# A nanobody against a bacterial DUF190 domain

An aspartate projects from the middle of a helix in this bacterial DUF190 domain-containing protein, and the starting nanobody surrounds it with two arginines and a threonine. All structures and binding effects described here are computed, with nothing measured.

Target: MKSIDVVMVRVYITEASHLLDKVVNYLTKEVKIRGFSVFRAISGAGDSGKHSSFLLDLSLDLPLTIEFFDSKEKVEMALDYLSTIIKHEHIVFWDAKAND

Starting nanobody: QVKLQQSGGGLVQPGGSLRLSCAASESVSSGYRRGWYRQAPGNQRELVATIIGDSFTRYADSVKGRFTISRDNAKNTVYLQMNNLEPGDTAVYYCNLIEALGFDESVQYWGQGTQVTVSS

Co-folded model of the target and the binder:
Amino acid sequence: MKSIDVVMVRVYITEASHLLDKVVNYLTKEVKIRGFSVFRAISGAGDSGKHSSFLLDLSLDLPLTIEFFDSKEKVEMALDYLSTIIKHEHIVFWDAKAND
Amino acid sequence: QVKLQQSGGGLVQPGGSLRLSCAASESVSSGYRRGWYRQAPGNQRELVATIIGDSFTRYADSVKGRFTISRDNAKNTVYLQMNNLEPGDTAVYYCNLIEALGFDESVQYWGQGTQVTVSS
């Protein structure tokens, strides 16, 4: 059984941001990642922008999580774009092993 | 407002090396995308290298293996080490920092530009 090194990525957005299609299209069409999953939170809370005077509507602020993994090279391509449209604290990543 | 101050550059012979620096005026998250672009006369500005965090880097094909982007978080500075320089690397180099605000909005910050000239 062989394992390979990958980078796991979770991106936290909201439905109100309207970023889901933009992110998924980039990941699938440009980066061509192995696969991804989108999760819809049943409930959630977060930092609604300590640098903002406005609170988001809770019904529009429910988190969507986009999760994917791939080689470091493909994740680098993904993050190069995603970091331009998603706040840095809403992207989480870690090293992992996956079966080949 | 974050300000980016560039240093380094100059005239160098083919095969030579230079190191460019780009210091941010204040501490910024390592999660912000920082990078280097260059623009030769008559050409469009092109991406050279980017860094996110300590080790997520990308390079233009034309500089892979010769240029290395790195950072020193204690100095809020990003570097571009340019080795084995060629005349085609002659350009004004600009550093860049992108602060994503969410909702597909961002603020971009640019350094003042640094001339690099490679000639014999």

Numbering is sequential along each chain, without an antibody scheme. That aspartate is the target's D80, and its nanobody partners are R33 in CDR1 and T50 and R58 in CDR2. CDR2 also lies against the target's V7, L79 and F93, CDR1 reaches its H88, and CDR3 runs past its T84 toward K22. Every edit is to the nanobody, and each mutant is built on and compared with the best design so far.

## The rim of the site: K72, T84 and H88

G31A/S55I enlarges two peripheral residues. G31 in CDR1 only grazes the target's S83 and H88, while S55 in CDR2 grazes its K72 and E76. The mutant scores far below the starting design, and no reliable complex emerges. Lost glycine flexibility or a bulky isoleucine beside charged residues could be responsible, but the pair cannot be separated.

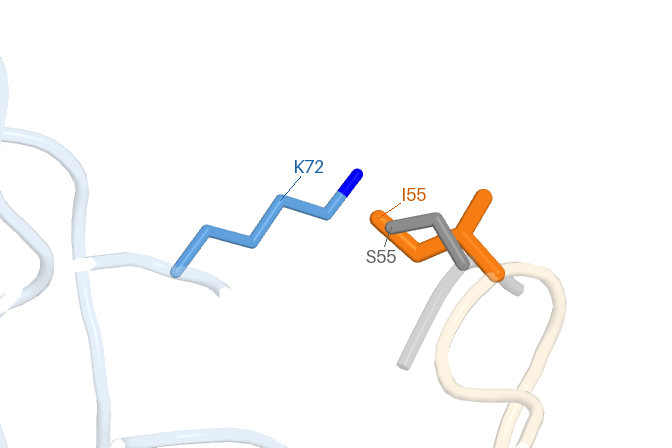
S55I beside the target's K72, with the old side chain gray, the new one orange and target residues blue. These views use one predicted model apiece and draw its polar contacts as dashes; the discussion ignores those that don't recur across predictions.

S106N lengthens a CDR3 residue that just brushes the target's T84. It scores above the starting design and is carried forward. N106 hydrogen bonds to the T84 backbone, probably because its amide reaches a partner that the short serine cannot.

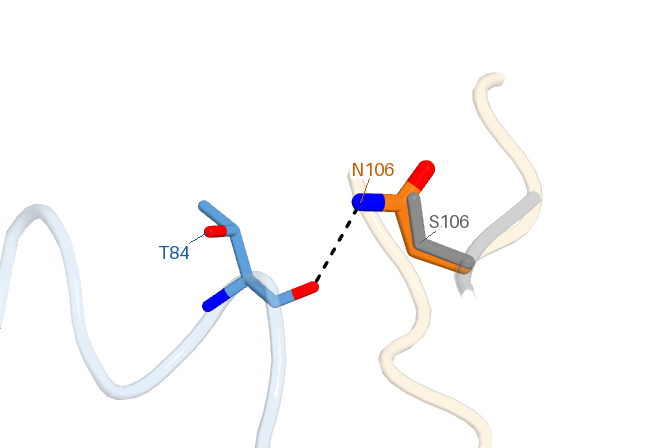
S106N and the target's T84.

Y32W/S55A changes a CDR1 tyrosine resting against the target's H88, along with S55, which in the updated model hydrogen bonds to the target's K72 through both backbone and side chain. The pair scores below the best design so far. W32 still meets H88, but A55 only skims K72 and E76. The missing hydrogen bonds are a plausible cause, though the larger ring may contribute.

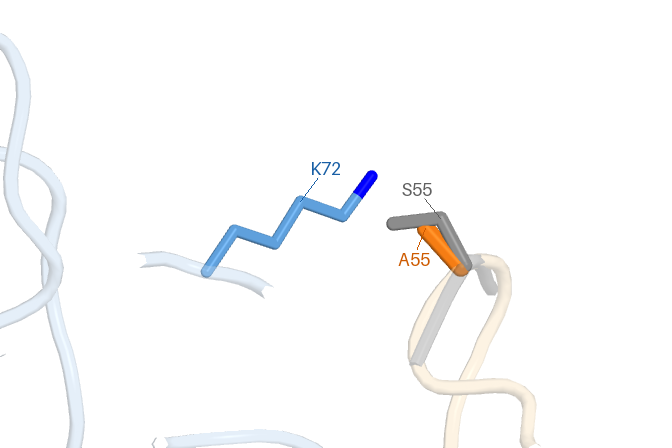
S55A and the target's K72.

## Polar contacts from D80 to H88

T50H replaces the CDR2 threonine that hydrogen bonds to the target's D80. This one scores far below the best design so far and yields no trustworthy pose. Histidine can also donate a hydrogen bond, but its ring may not fit where two arginines already crowd around the aspartate.

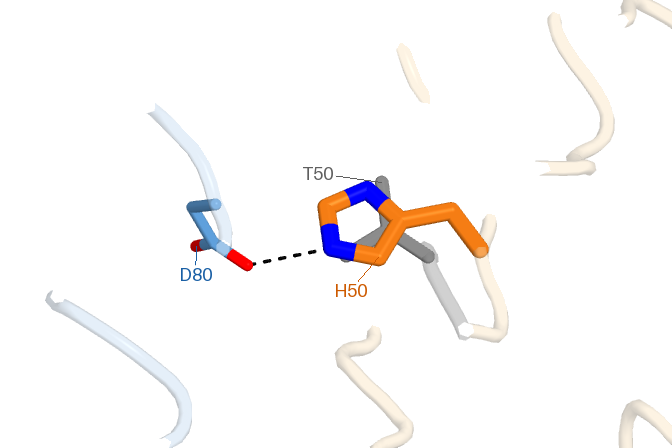
T50H and the target's D80.

N106T alters the asparagine bonded to the backbone of the target's T84. The score falls far below that of the best design so far. T106 hardly reaches T84, much like the original serine. Together, the three versions suggest that this position needs length as well as polarity.

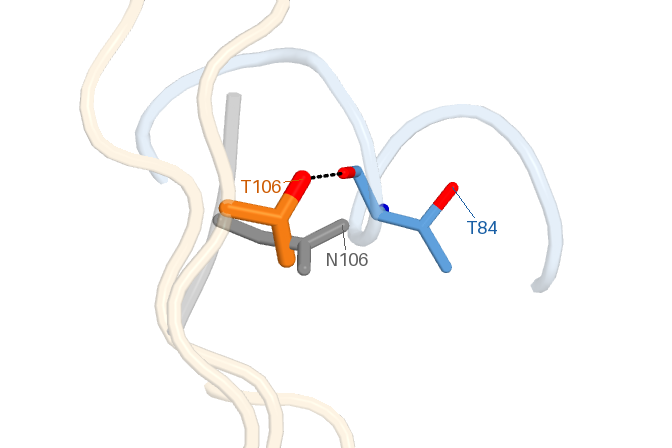
N106T and the target's T84.

S29L puts a hydrophobic side chain in CDR1, where serine touches and hydrogen bonds to the target's H88. It scores below the best design so far. Leucine keeps the contact but cannot make the bond, and the nanobody's F56 also loses touch with the target's K72. Extra bulk seems a poor substitute for the small hydroxyl.

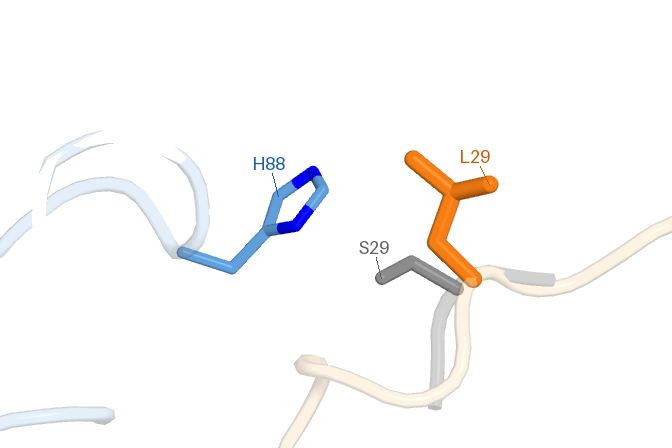
S29L and the target's H88.

S29H/L101D changes that same serine together with a CDR3 leucine at the fringe of the target's K87. The combination scores below the best design so far. H29 retains both the contact and the hydrogen bond to H88, D101 stays marginal to K87, and the nanobody's G102 gains a backbone hydrogen bond with the target's I85. These contacts do not explain the drop.

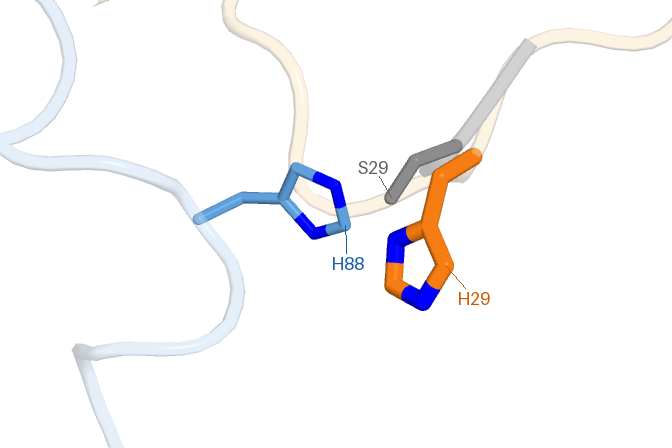
S29H and the target's H88.

## The CDR3 loop and the central helix

D104R reverses the charge of a CDR3 residue that lies against the target's L19 and forms a salt bridge with its K22. The mutant scores below the best design so far. R104 touches the target's H18 and L19 and bonds to the H18 backbone, but it brings a positive charge close to K22. Trading attraction for repulsion likely outweighs the new bond.

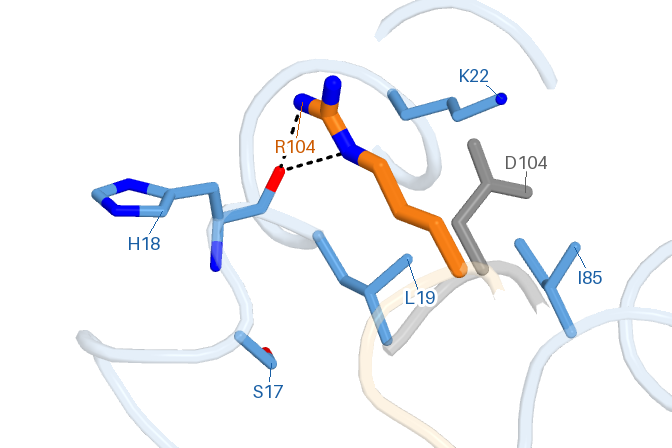
D104R among the target's S17, H18, L19, K22 and I85.

G102I adds a branched side chain to CDR3 where glycine makes only glancing contact with the target's I85 and K87. It scores far below the best design so far, with no dependable binding geometry. The loop may need a backbone shape that glycine permits, or there may be no room for isoleucine.

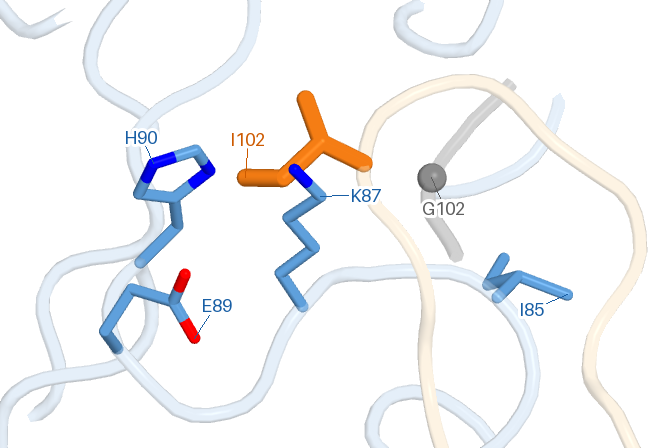
G102I, laid onto the earlier design's pose, near the target's I85, K87, E89 and H90.

T57I/R58G changes two neighbors in CDR2. T57 hydrogen bonds through its backbone to the target's E76, while R58 lies across the target's E76, M77 and D80 and forms a salt bridge with D80. The result is a score far below the best design so far, and the complex cannot be placed with confidence. Stripping arginine from an acidic surface is the likelier culprit, since isoleucine could keep a backbone bond, but neither edit is tested alone.

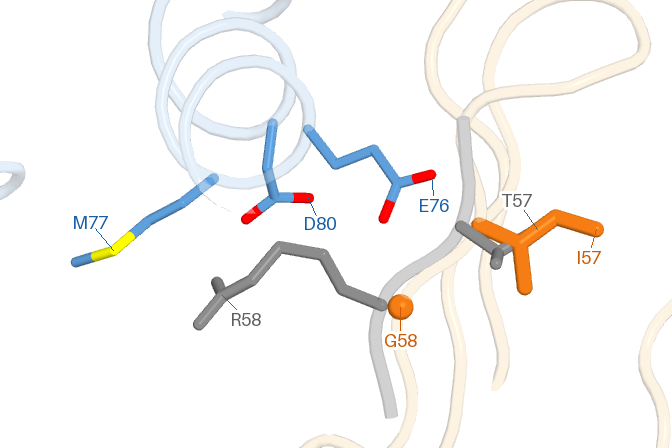
T57I/R58G opposite the target's E76, M77 and D80.

R33I/L101Q pairs another edit at the leucine near the target's K87 with a change to R33, which rests on the target's D80, forms a salt bridge with it and bonds to its backbone. This mutant scores far below the best design so far and has no convincing pose. Isoleucine can supply neither polar interaction, which may account for the loss, although Q101 could share the blame.

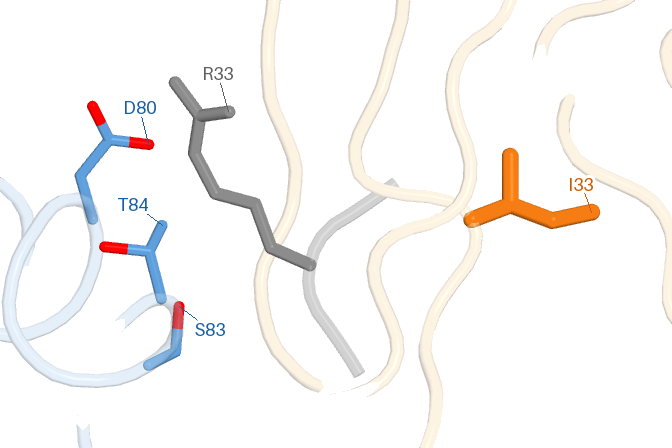
R33I, laid onto the earlier design's pose, beside the target's D80, S83 and T84.

A100P changes a small CDR3 residue nestled against the target's T84, I85 and I86. Its score is far below the best design so far, and the model finds no credible arrangement. Proline restricts the backbone and removes its amide hydrogen, so it may distort a stretch that runs close to the target.

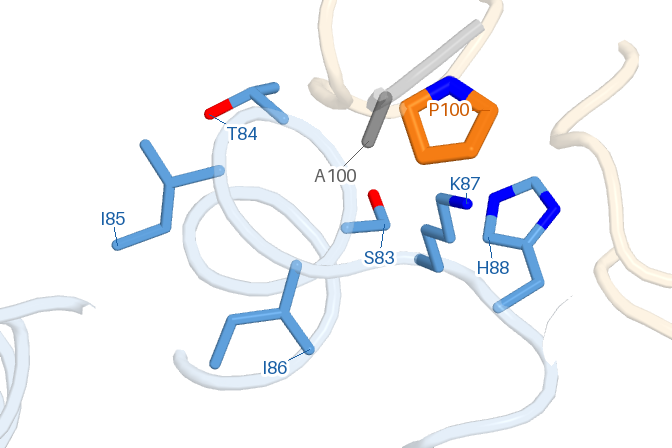
A100P beside the target's stretch from S83 to H88.

I98V/F103D trims an isoleucine touching the target's T84 and puts an acid in place of a phenylalanine touching its A16 and S17. The pair scores above the best design so far, and both edits are kept. V98 still meets T84, D103 meets S17, and the nanobody's D104 gains a backbone-to-backbone hydrogen bond with the target's I85. Smaller side chains may let CDR3 settle closer, though this comparison cannot apportion the credit.

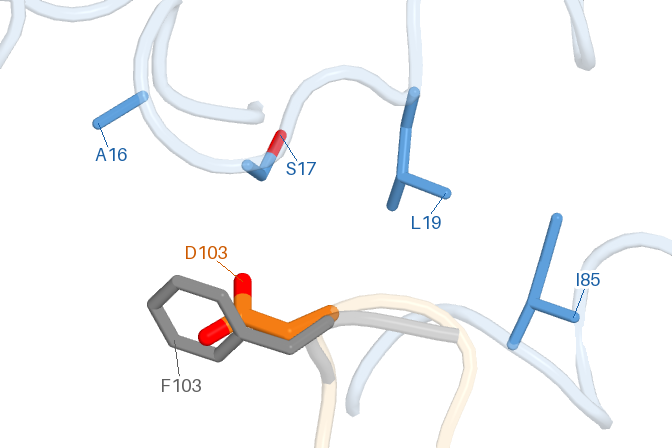
F103D near the target's A16, S17, L19 and I85.

## The helix face and the CDR3 tip

I52V shortens a CDR2 residue that sits against the target's L79 and S83. It scores above the best design so far and is carried forward. Valine keeps both contacts, so they offer no clear explanation. Perhaps one methyl group less makes for an easier fit against the helix.

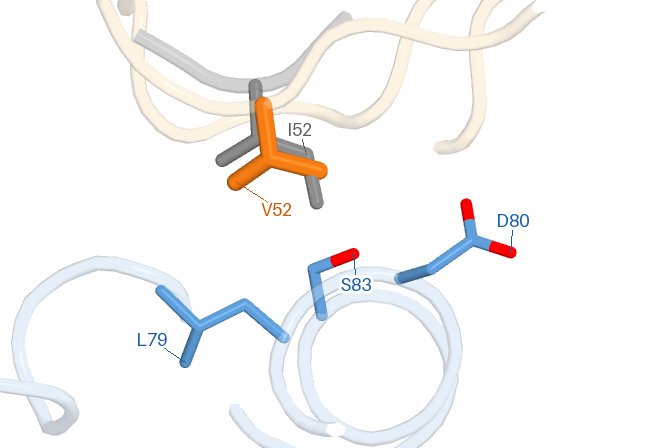
I52V facing the target's L79, D80 and S83.

R33G removes the side chain that grips the target's D80 through a salt bridge and a hydrogen bond. The mutant scores far below the best design so far, and its placement is unreliable. With no accompanying edit, this is direct evidence that the prediction depends on R33, probably for both its charge and its reach.

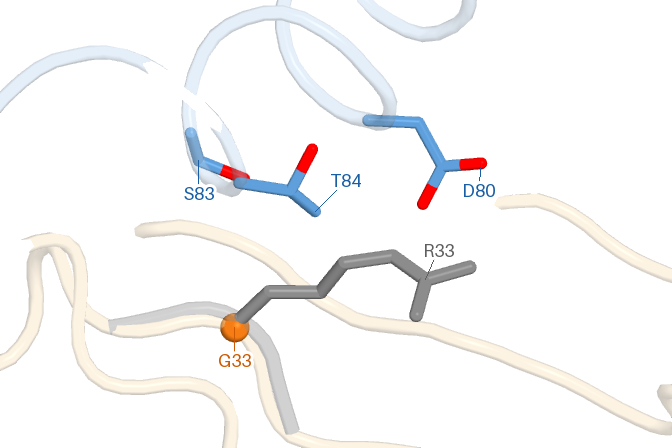
R33G, laid onto the earlier design's pose, beside the target's D80, S83 and T84.

F56L replaces the CDR2 ring that now spans the target's V7, K72, V75, E76, L79 and F93. It scores below the best design so far. Leucine no longer reaches V7 or V75, the nanobody's V52 loses the target's L79, and its S55 loses the hydrogen bonds to K72. The ring appears to fill this largely hydrophobic patch and help position its neighbors.

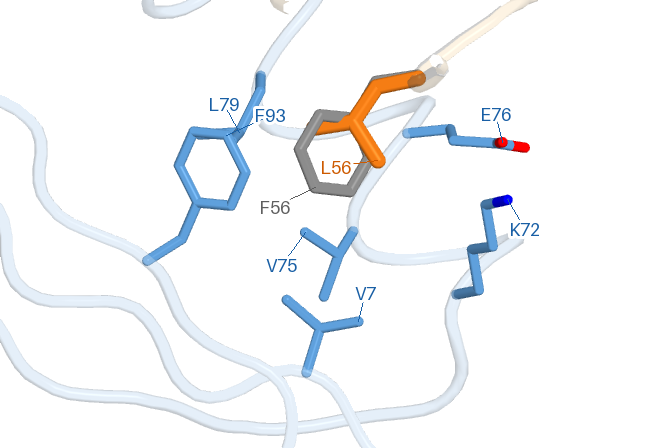
F56L against the target's V7, K72, V75, E76, L79 and F93.

S29K/R33H changes both the serine bonded to the target's H88 and the arginine paired with its D80. Together they score far below the best design so far. K29 touches H88 without a hydrogen bond, while H33 bonds to D80 and touches the target's T84 but makes no salt bridge. The nanobody also loses the S55 backbone bond to K72 and the D104 packing against I85. A mostly neutral histidine may be a poor stand-in for arginine, though K29 confounds the comparison.

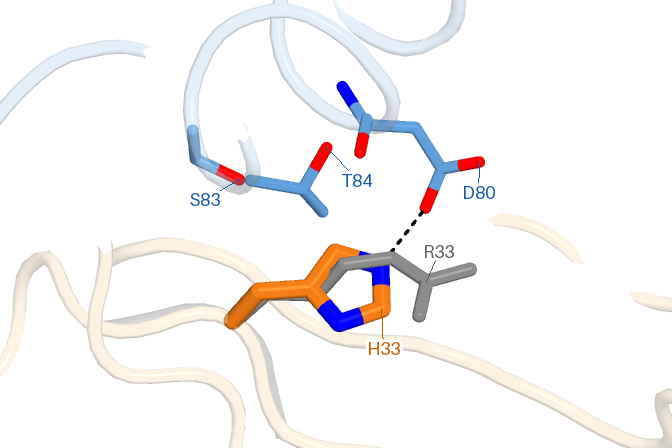
R33H beside the target's D80, S83 and T84.

D103F restores the original phenylalanine where the aspartate now only skirts the target's S17, L19 and I85. The reversion scores far below the best design so far and gives no well-defined complex. Since earlier designs accommodate F103, its effect seems to depend on context: with V52 and V98 present, the loop may sit in a way that leaves no room for the ring.

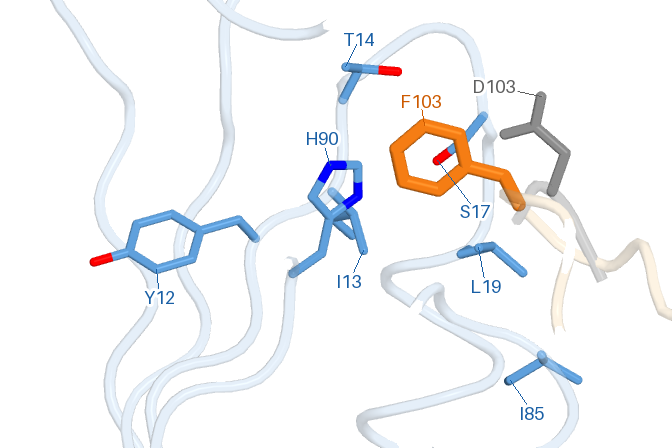
D103F among the target's Y12, I13, T14, S17, L19, I85 and H90.

## What this surface asks of a binder

The best design overall carries I52V/I98V/F103D/S106N. It scores far above the starting nanobody, and its predicted interface is moderately confident.

Final nanobody: QVKLQQSGGGLVQPGGSLRLSCAASESVSSGYRRGWYRQAPGNQRELVATIVGDSFTRYADSVKGRFTISRDNAKNTVYLQMNNLEPGDTAVYYCNLVEALGDDENVQYWGQGTQVTVSS

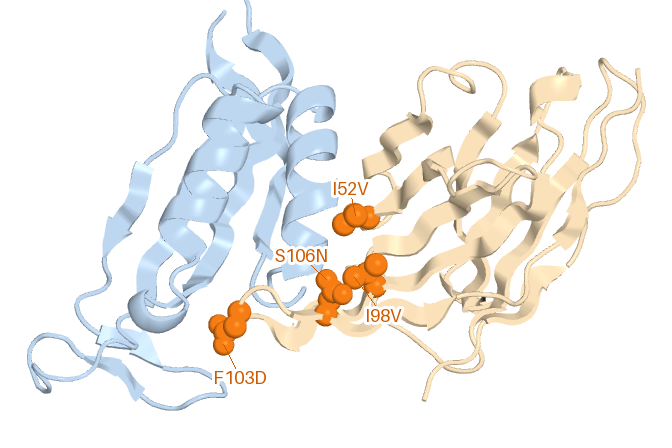
The final complex, with the target pale blue, the nanobody pale orange and the side chains that differ from the start as orange spheres.

The predictions favor a binder that meets the target's D80 with arginine at position 33 and a compact hydroxyl at 50, with R58 lying along the same helix. They favor phenylalanine at 56 over the target's V7, L79 and F93, valine beside it at 52, and small polar residues at 29 and 55 for the target's H88 and K72.

In CDR3, the predictions favor an amide at 106 that reaches the target's T84 backbone, an acid at 104 facing its K22, and aspartate at 103 alongside valine at 98. They disfavor removing charge opposite D80, placing a positive charge near K22, and crowding or stiffening the loop at A100 and G102, where even a residue with little direct contact can matter.